Shaping a small binder to a TolB N-terminal domain

This site poses a problem of mixed chemistry. Its helices place greasy leucines among charged arginines and glutamates, while a neighboring strand offers backbone groups for hydrogen bonding. A binder has to cover the nonpolar surface without stranding the polar groups. The target is a TolB N-terminal domain-containing protein from a Calditrichota bacterium, and the sequence shown may be one domain of it.

Target sequence: MVKPRMRSIAFSVVILAVPLRAQTNVAVIPLDAKGVSEIEASVLTERLALELFRTGRFTVLERGKMEDILTEQDFQLTGCVSEECLVEVGRLLGVEQMMAGSVSRIGNTYSVILRLISAESGAIV

Starting minibinder, 64 residues: QPLFTPKERRYYELKLRIGVEIAIEAQDKYGPAVVRVTVRPTDDDDDDDEDDDYEITVTVKVRQ

The predicted pose of the binder on its target:
Amino acid sequence: MVKPRMRSIAFSVVILAVPLRAQTNVAVIPLDAKGVSEIEASVLTERLALELFRTGRFTVLERGKMEDILTEQDFQLTGCVSEECLVEVGRLLGVEQMMAGSVSRIGNTYSVILRLISAESGAIV
Amino acid sequence: QPLFTPKERRYYELKLRIGVEIAIEAQDKYGPAVVRVTVRPTDDDDDDDEDDDYEITVTVKVRQ
């Protein structure tokens, strides 16, 4: 009854050609801490990098390499909070995008704010 | 500043995952966006203090 026709169906196997695109280079900016210890914010910053990596859309600049580049350029991230400053950071790092944000604990409210910023001055938006 | 309990850390990790996925989607469709993920306990309703339910609020502000 059921038969060799199963083998004929093999001709119909369509191999989906997944378009292969180069991943976007991203740098993760240390999260700002509000009512959260700097240690916990640092740990969450590393988790944020992991979450970006897990999406499969990004090549994440390693934190140590980011620190080395900024040190070589005599650039301090402290006080660099504006979008314009972060765009400059992205250019120095040679990345296409930056992930910035904050973690907060205020009363019973536990918040995360994230921004994904293009180093190309938002021209590609 | 006190360290997180294990429960608090898991909730921050969840907020990060949600925030990343939404930030990517918003940028792809609308351009630069600010994503806020907030968690609050739902024990406003009193009387029932067992396993806490929680409310997750996601706010996306798109800039032009």

All structures here are modelled, and every effect comes from a computed assessment of the interface, not from measurement. The binder lays an N-terminal loop and a helix against the target and pairs its first strand with the target's strand. Each step mutates the reference, the best design so far, and is compared with it.

Q: The binder's helix residue D28 forms a salt bridge with target R57, and its strand residue V35 makes a backbone hydrogen bond with target L114. What do D28E and V35F do together?

A: Computed binding goes down. E28 keeps the salt bridge, but F35 pairs with target L116 instead, and nearby packing rearranges. The bulky ring may disturb the strand, though the two mutations cannot be judged separately. The starting design remains the reference.

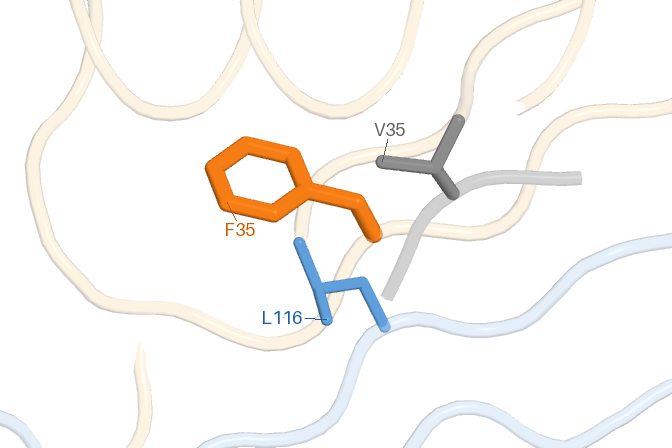
V35F near target L116, with the old binder laid onto the new pose; in close-ups the old side chain is gray, the new one orange and target residues blue. Each close-up shows one of several predicted models, with close polar atoms joined by dashes; the description keeps to bonds found in a majority of the models.

Q: R9, early in the binder's helix, makes a salt bridge with target E40. How does R9L fare?

A: It gives a predicted loss and is dropped. L9 only grazes target V43 and L44, which is probably too little nonpolar contact to repay the missing charge pair.

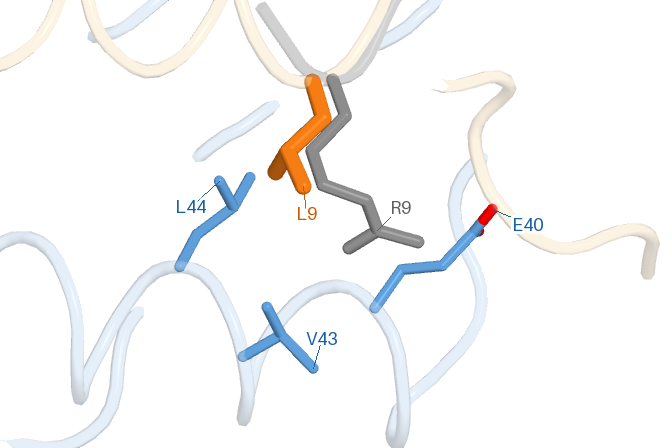
R9L with target E40, V43 and L44.

Q: Binder strand residues V35 and V39 make backbone hydrogen bonds with target L114 and Y110, respectively. What follows from V35L with V39I?

A: Predicted affinity is about unchanged, and the reference stays. L35 pairs with and packs against target L116, while I39 pairs with target V112. Both partners move by two residues, suggesting that the strand can slide into another register. The similar shift with F35 may therefore not explain the first step's result by itself.

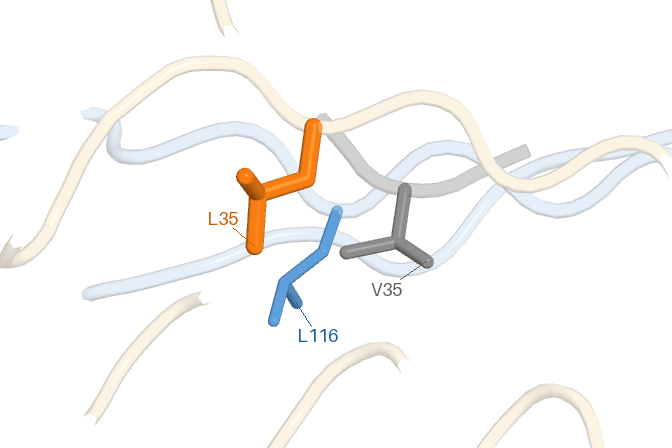
V35L near target L116, with the old binder laid onto the new pose.

Q: In the middle of the binder's helix, L16 rests against target L44, R47 and L48. What is the effect of L16N?

A: Computed binding goes down sharply, and the mutation is discarded. The complex cannot be modelled with confidence, so the new contacts are unknown. Asparagine is close to leucine in size, but its amide needs hydrogen-bond partners, which a leucine-lined patch is unlikely to supply.

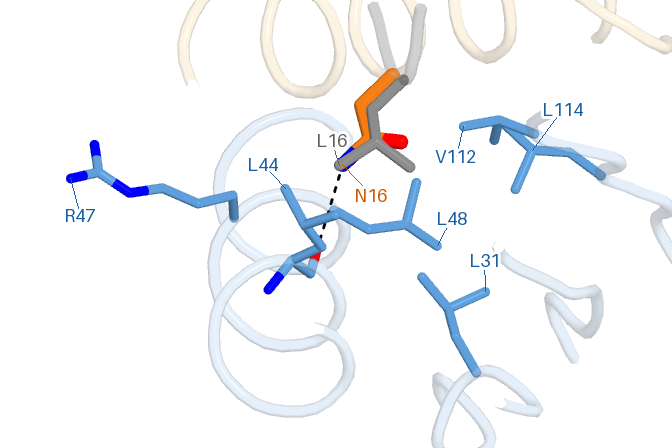
L16N with target L31, L44, R47, L48, V112 and L114.

Q: Q1, at the tip of the binder's loop, touches target G35, V36 and S37. The binder's helix residue E13 packs and forms a salt bridge with target R47. What about Q1K with E13W?

A: The pair brings a large predicted loss and is not kept. K1 finds no stable contact. W13 lies against target L44 and R47 but cannot balance the arginine's charge. The released tip, the missing salt bridge or both could be responsible.

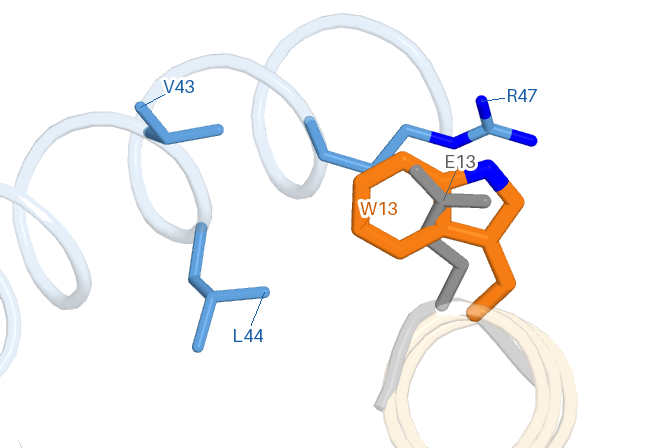
E13W with target V43, L44 and R47.

Q: Binder D28 pairs with target R57, and V34, near the start of the binder's strand, packs against target R115. How does D28E do alongside V34A?

A: Predicted affinity falls steeply, so the reference stands. E28 again holds the salt bridge, but A34 has no lasting contact, and binder T38 loses its hydrogen bond to target S111. Alanine favors strands less than valine does and may loosen this one. D28E appears in both this and the first step, however, so it cannot be cleared.

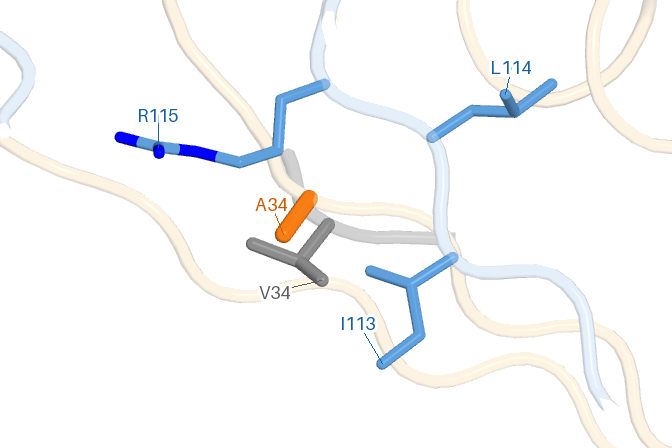
V34A with target I113, L114 and R115.

Q: The binder's loop residue F4 packs against target V36, E40 and L44 and has a backbone hydrogen bond to E40. Its strand residue P41 touches target N108. What comes of F4E with P41Y?

A: A large predicted loss rules the pair out, and no reliable pose emerges. Glutamate at position 4 would put a negative charge beside target E40 and nonpolar side chains. That is a plausible cause, but replacing the rigid proline may also matter.

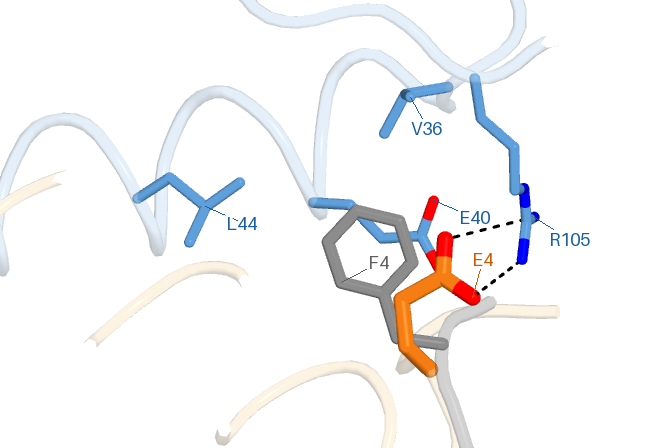
F4E with target V36, E40, L44 and R105.

Q: R17 in the binder's helix packs and forms a salt bridge with target E51, while lying near the like charges of target R47 and R54. Binder Y30, also helical, has no regular target contact. What do R17D and Y30L yield?

A: Computed binding goes far down, and neither is retained. D17 puts a negative charge near target E51, L30 stays clear of the target, and binder Q27 loses its hydrogen bond to target Q97. Turning attraction into repulsion is the likeliest cause, although Y30L could affect the binder's own fold.

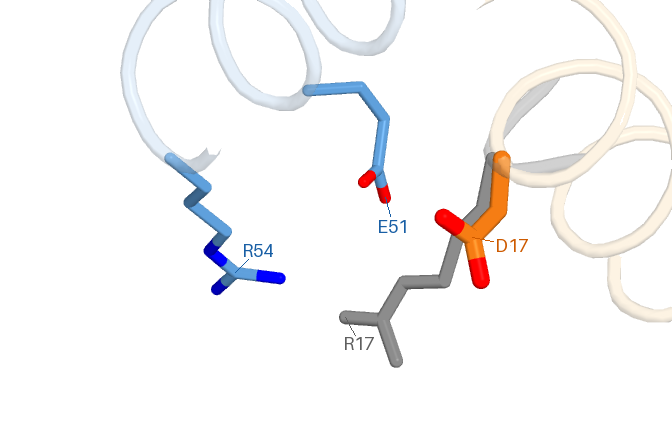
R17D with target E51 and R54.

Q: Binder V39 pairs its backbone with target Y110. What does V39L do alone?

A: Predicted affinity rises, and this design becomes the reference. L39 keeps the same backbone bond, and binder K15 gains packing against target S111. The leucine may subtly adjust how the helix sits over the strands, but the contacts offer no firm explanation.

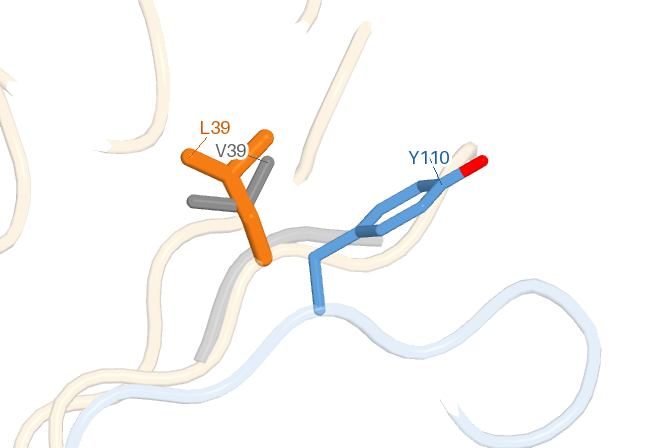
V39L with target Y110.

Q: P32, in the loop between the binder's helix and strand, just brushes target L116. What happens with P32L?

A: The result is a predicted loss, so proline stays. L32 makes no consistent contact and the pose shifts. Binder K15 leaves target Y110 and S111, and binder L16 leaves target V112. Proline's restricted backbone probably helps set the turn that positions helix and strand together.

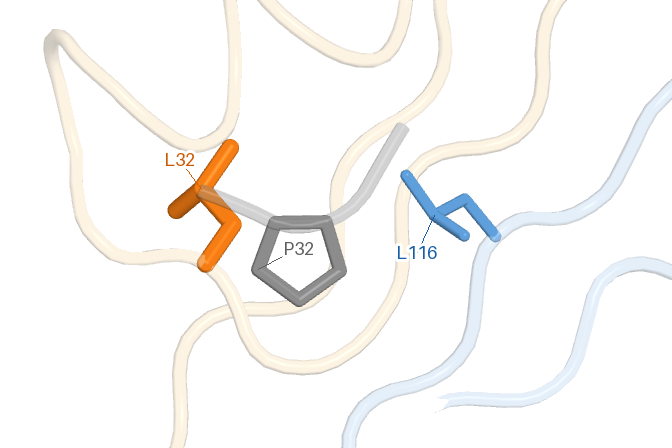
P32L with target L116.

Q: The binder's loop residue L3 packs against target E40, and its strand residue R36 against target I113. How do L3V and R36G fare?

A: Predicted affinity falls a long way, and both are dropped. V3 hardly reaches target E40, and G36 only skims target V112 and I113. Glycine removes the side chain and makes a strand more flexible, so it is the stronger suspect, though it is not tested alone.

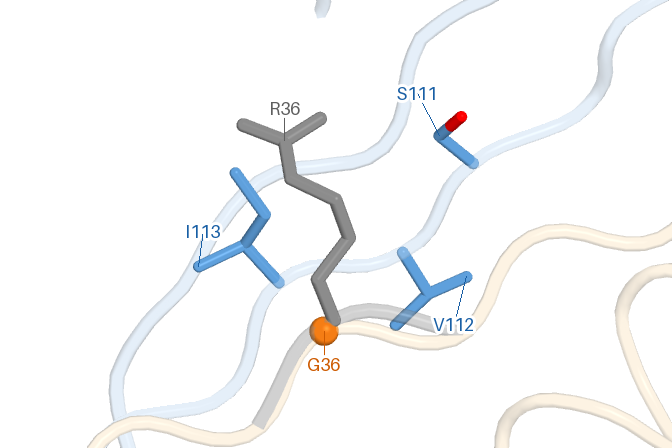
R36G with target S111, V112 and I113.

Q: Binder F4 covers target V36, E40 and L44. What does F4L change?

A: Computed binding holds about level, and the reference keeps F4. L4 retains the packing and backbone hydrogen bond with target E40 but loses V36 and L44, while binder Y12 picks up target V103. The aromatic ring appears dispensable, at least when its replacement is nonpolar.

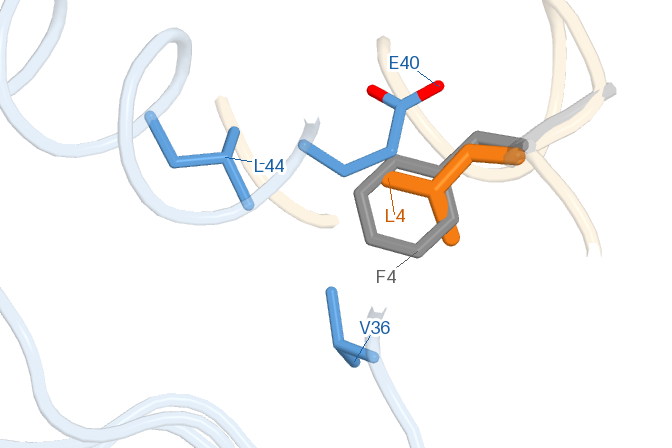
F4L with target V36, E40 and L44.

Q: The binder's helix residue K15 lies across target Y110, S111 and V112, and its L39 pairs with the backbone of Y110. What results from K15M with the reversion L39V?

A: This is a predicted gain, and the design becomes the reference. M15 covers the same residues, V39 keeps the backbone bond, and binder Y11 and P41 now pack against target Y110. Methionine offers lysine's flexible reach without the charge, which probably suits this largely nonpolar surface. With valine restored, K15M is the only difference from the start, so it accounts for the advance over that design.

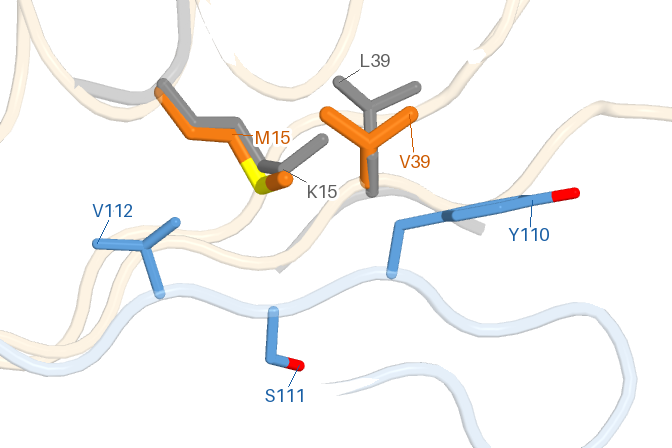
K15M and L39V with target Y110, S111 and V112.

Q: Q27, late in the binder's helix, hydrogen bonds to target Q97 and packs against target L116. The binder's loop residue R63 lightly touches target I124. What do Q27N and R63E do?

A: Predicted affinity barely moves, and the reference is unchanged. The shorter N27 keeps the packing but loses the hydrogen bond, and E63 has no settled contact. Neither lost interaction seems essential, perhaps because water can readily satisfy such polar side chains.

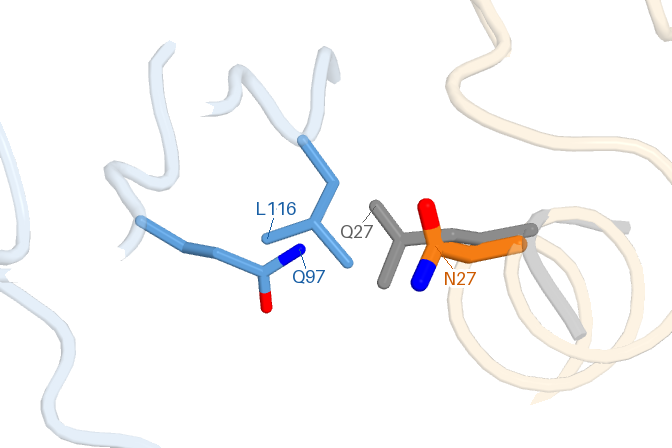
Q27N with target Q97 and L116.

Q: Binder L3 touches target E40, and binder R36 touches target I113. What is the effect of L3P with R36T?

A: There is no clear predicted gain or loss, so the pair is not adopted. P3 grazes target E40 and R105, while T36 still packs against I113. Threonine suits strands, and arginine's charge appears unnecessary here. The tolerance at position 3 adds to the suspicion on glycine in the earlier pair.

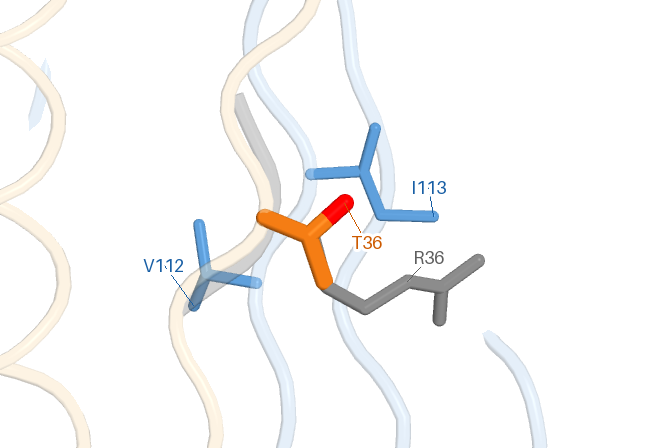
R36T with target V112 and I113.

Q: Y11 in the binder's helix packs against target Y110, and binder R36 against target I113. What about Y11W with R36W?

A: Computed binding stays much the same, as does the reference. Each tryptophan keeps its predecessor's partner. The larger rings reach no new target residue, which may be why their bulk adds little.

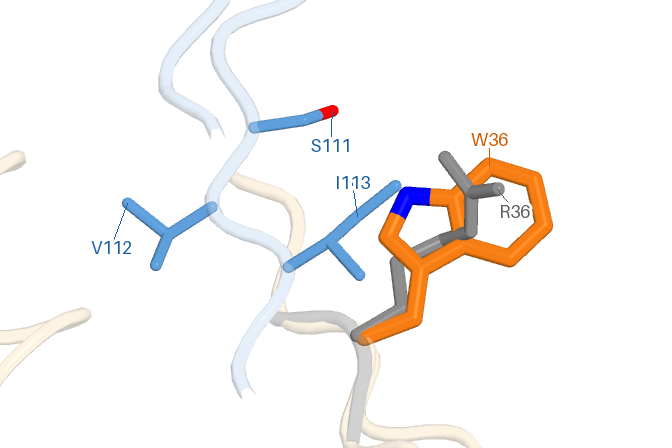
R36W with target S111, V112 and I113.

The best design overall is the starting sequence with K15M alone. It shows a large predicted gain over the start, and its interface is modelled with confidence.

Final sequence: QPLFTPKERRYYELMLRIGVEIAIEAQDKYGPAVVRVTVRPTDDDDDDDEDDDYEITVTVKVRQ

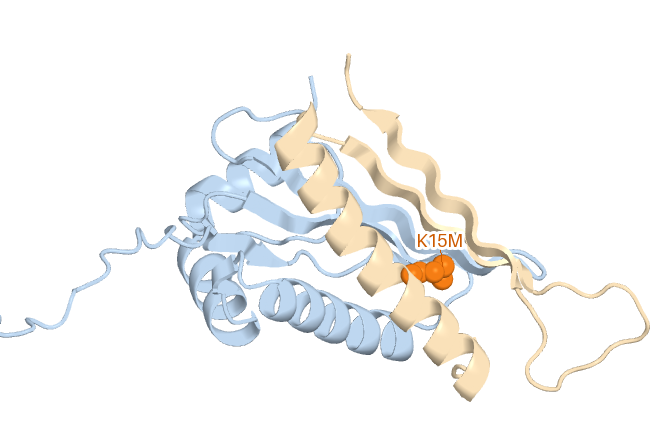
The whole final complex, with the target pale blue, the binder pale orange and the side chain that differs from the start shown as orange spheres.

For this target, the predictions favor a nonpolar helix face with matched charges around it. The clearest preferences are methionine over lysine at binder position 15, against target Y110, S111 and V112, and leucine over asparagine at 16, against target L44 and L48. Binder Y12, V20 and I24 extend this face but are never varied. Position 4 accepts phenylalanine or leucine. Among charges, the predictions favor binder R9 opposite target E40 and, on the evidence of paired mutations, binder E13 opposite target R47 and binder R17 opposite target E51.

The favored designs also pair the backbone of binder positions 35, 37 and 39 with target L114, V112 and Y110, with proline at 32 shaping the preceding turn. Position 39 takes valine or leucine, and 36 accepts arginine, threonine or tryptophan. The predictions argue against a polar residue at 16 and against replacing R9 or P32 with leucine. Less certainly, they disfavor acids facing the target's glutamates, and trimming the binder's strand to alanine or glycine.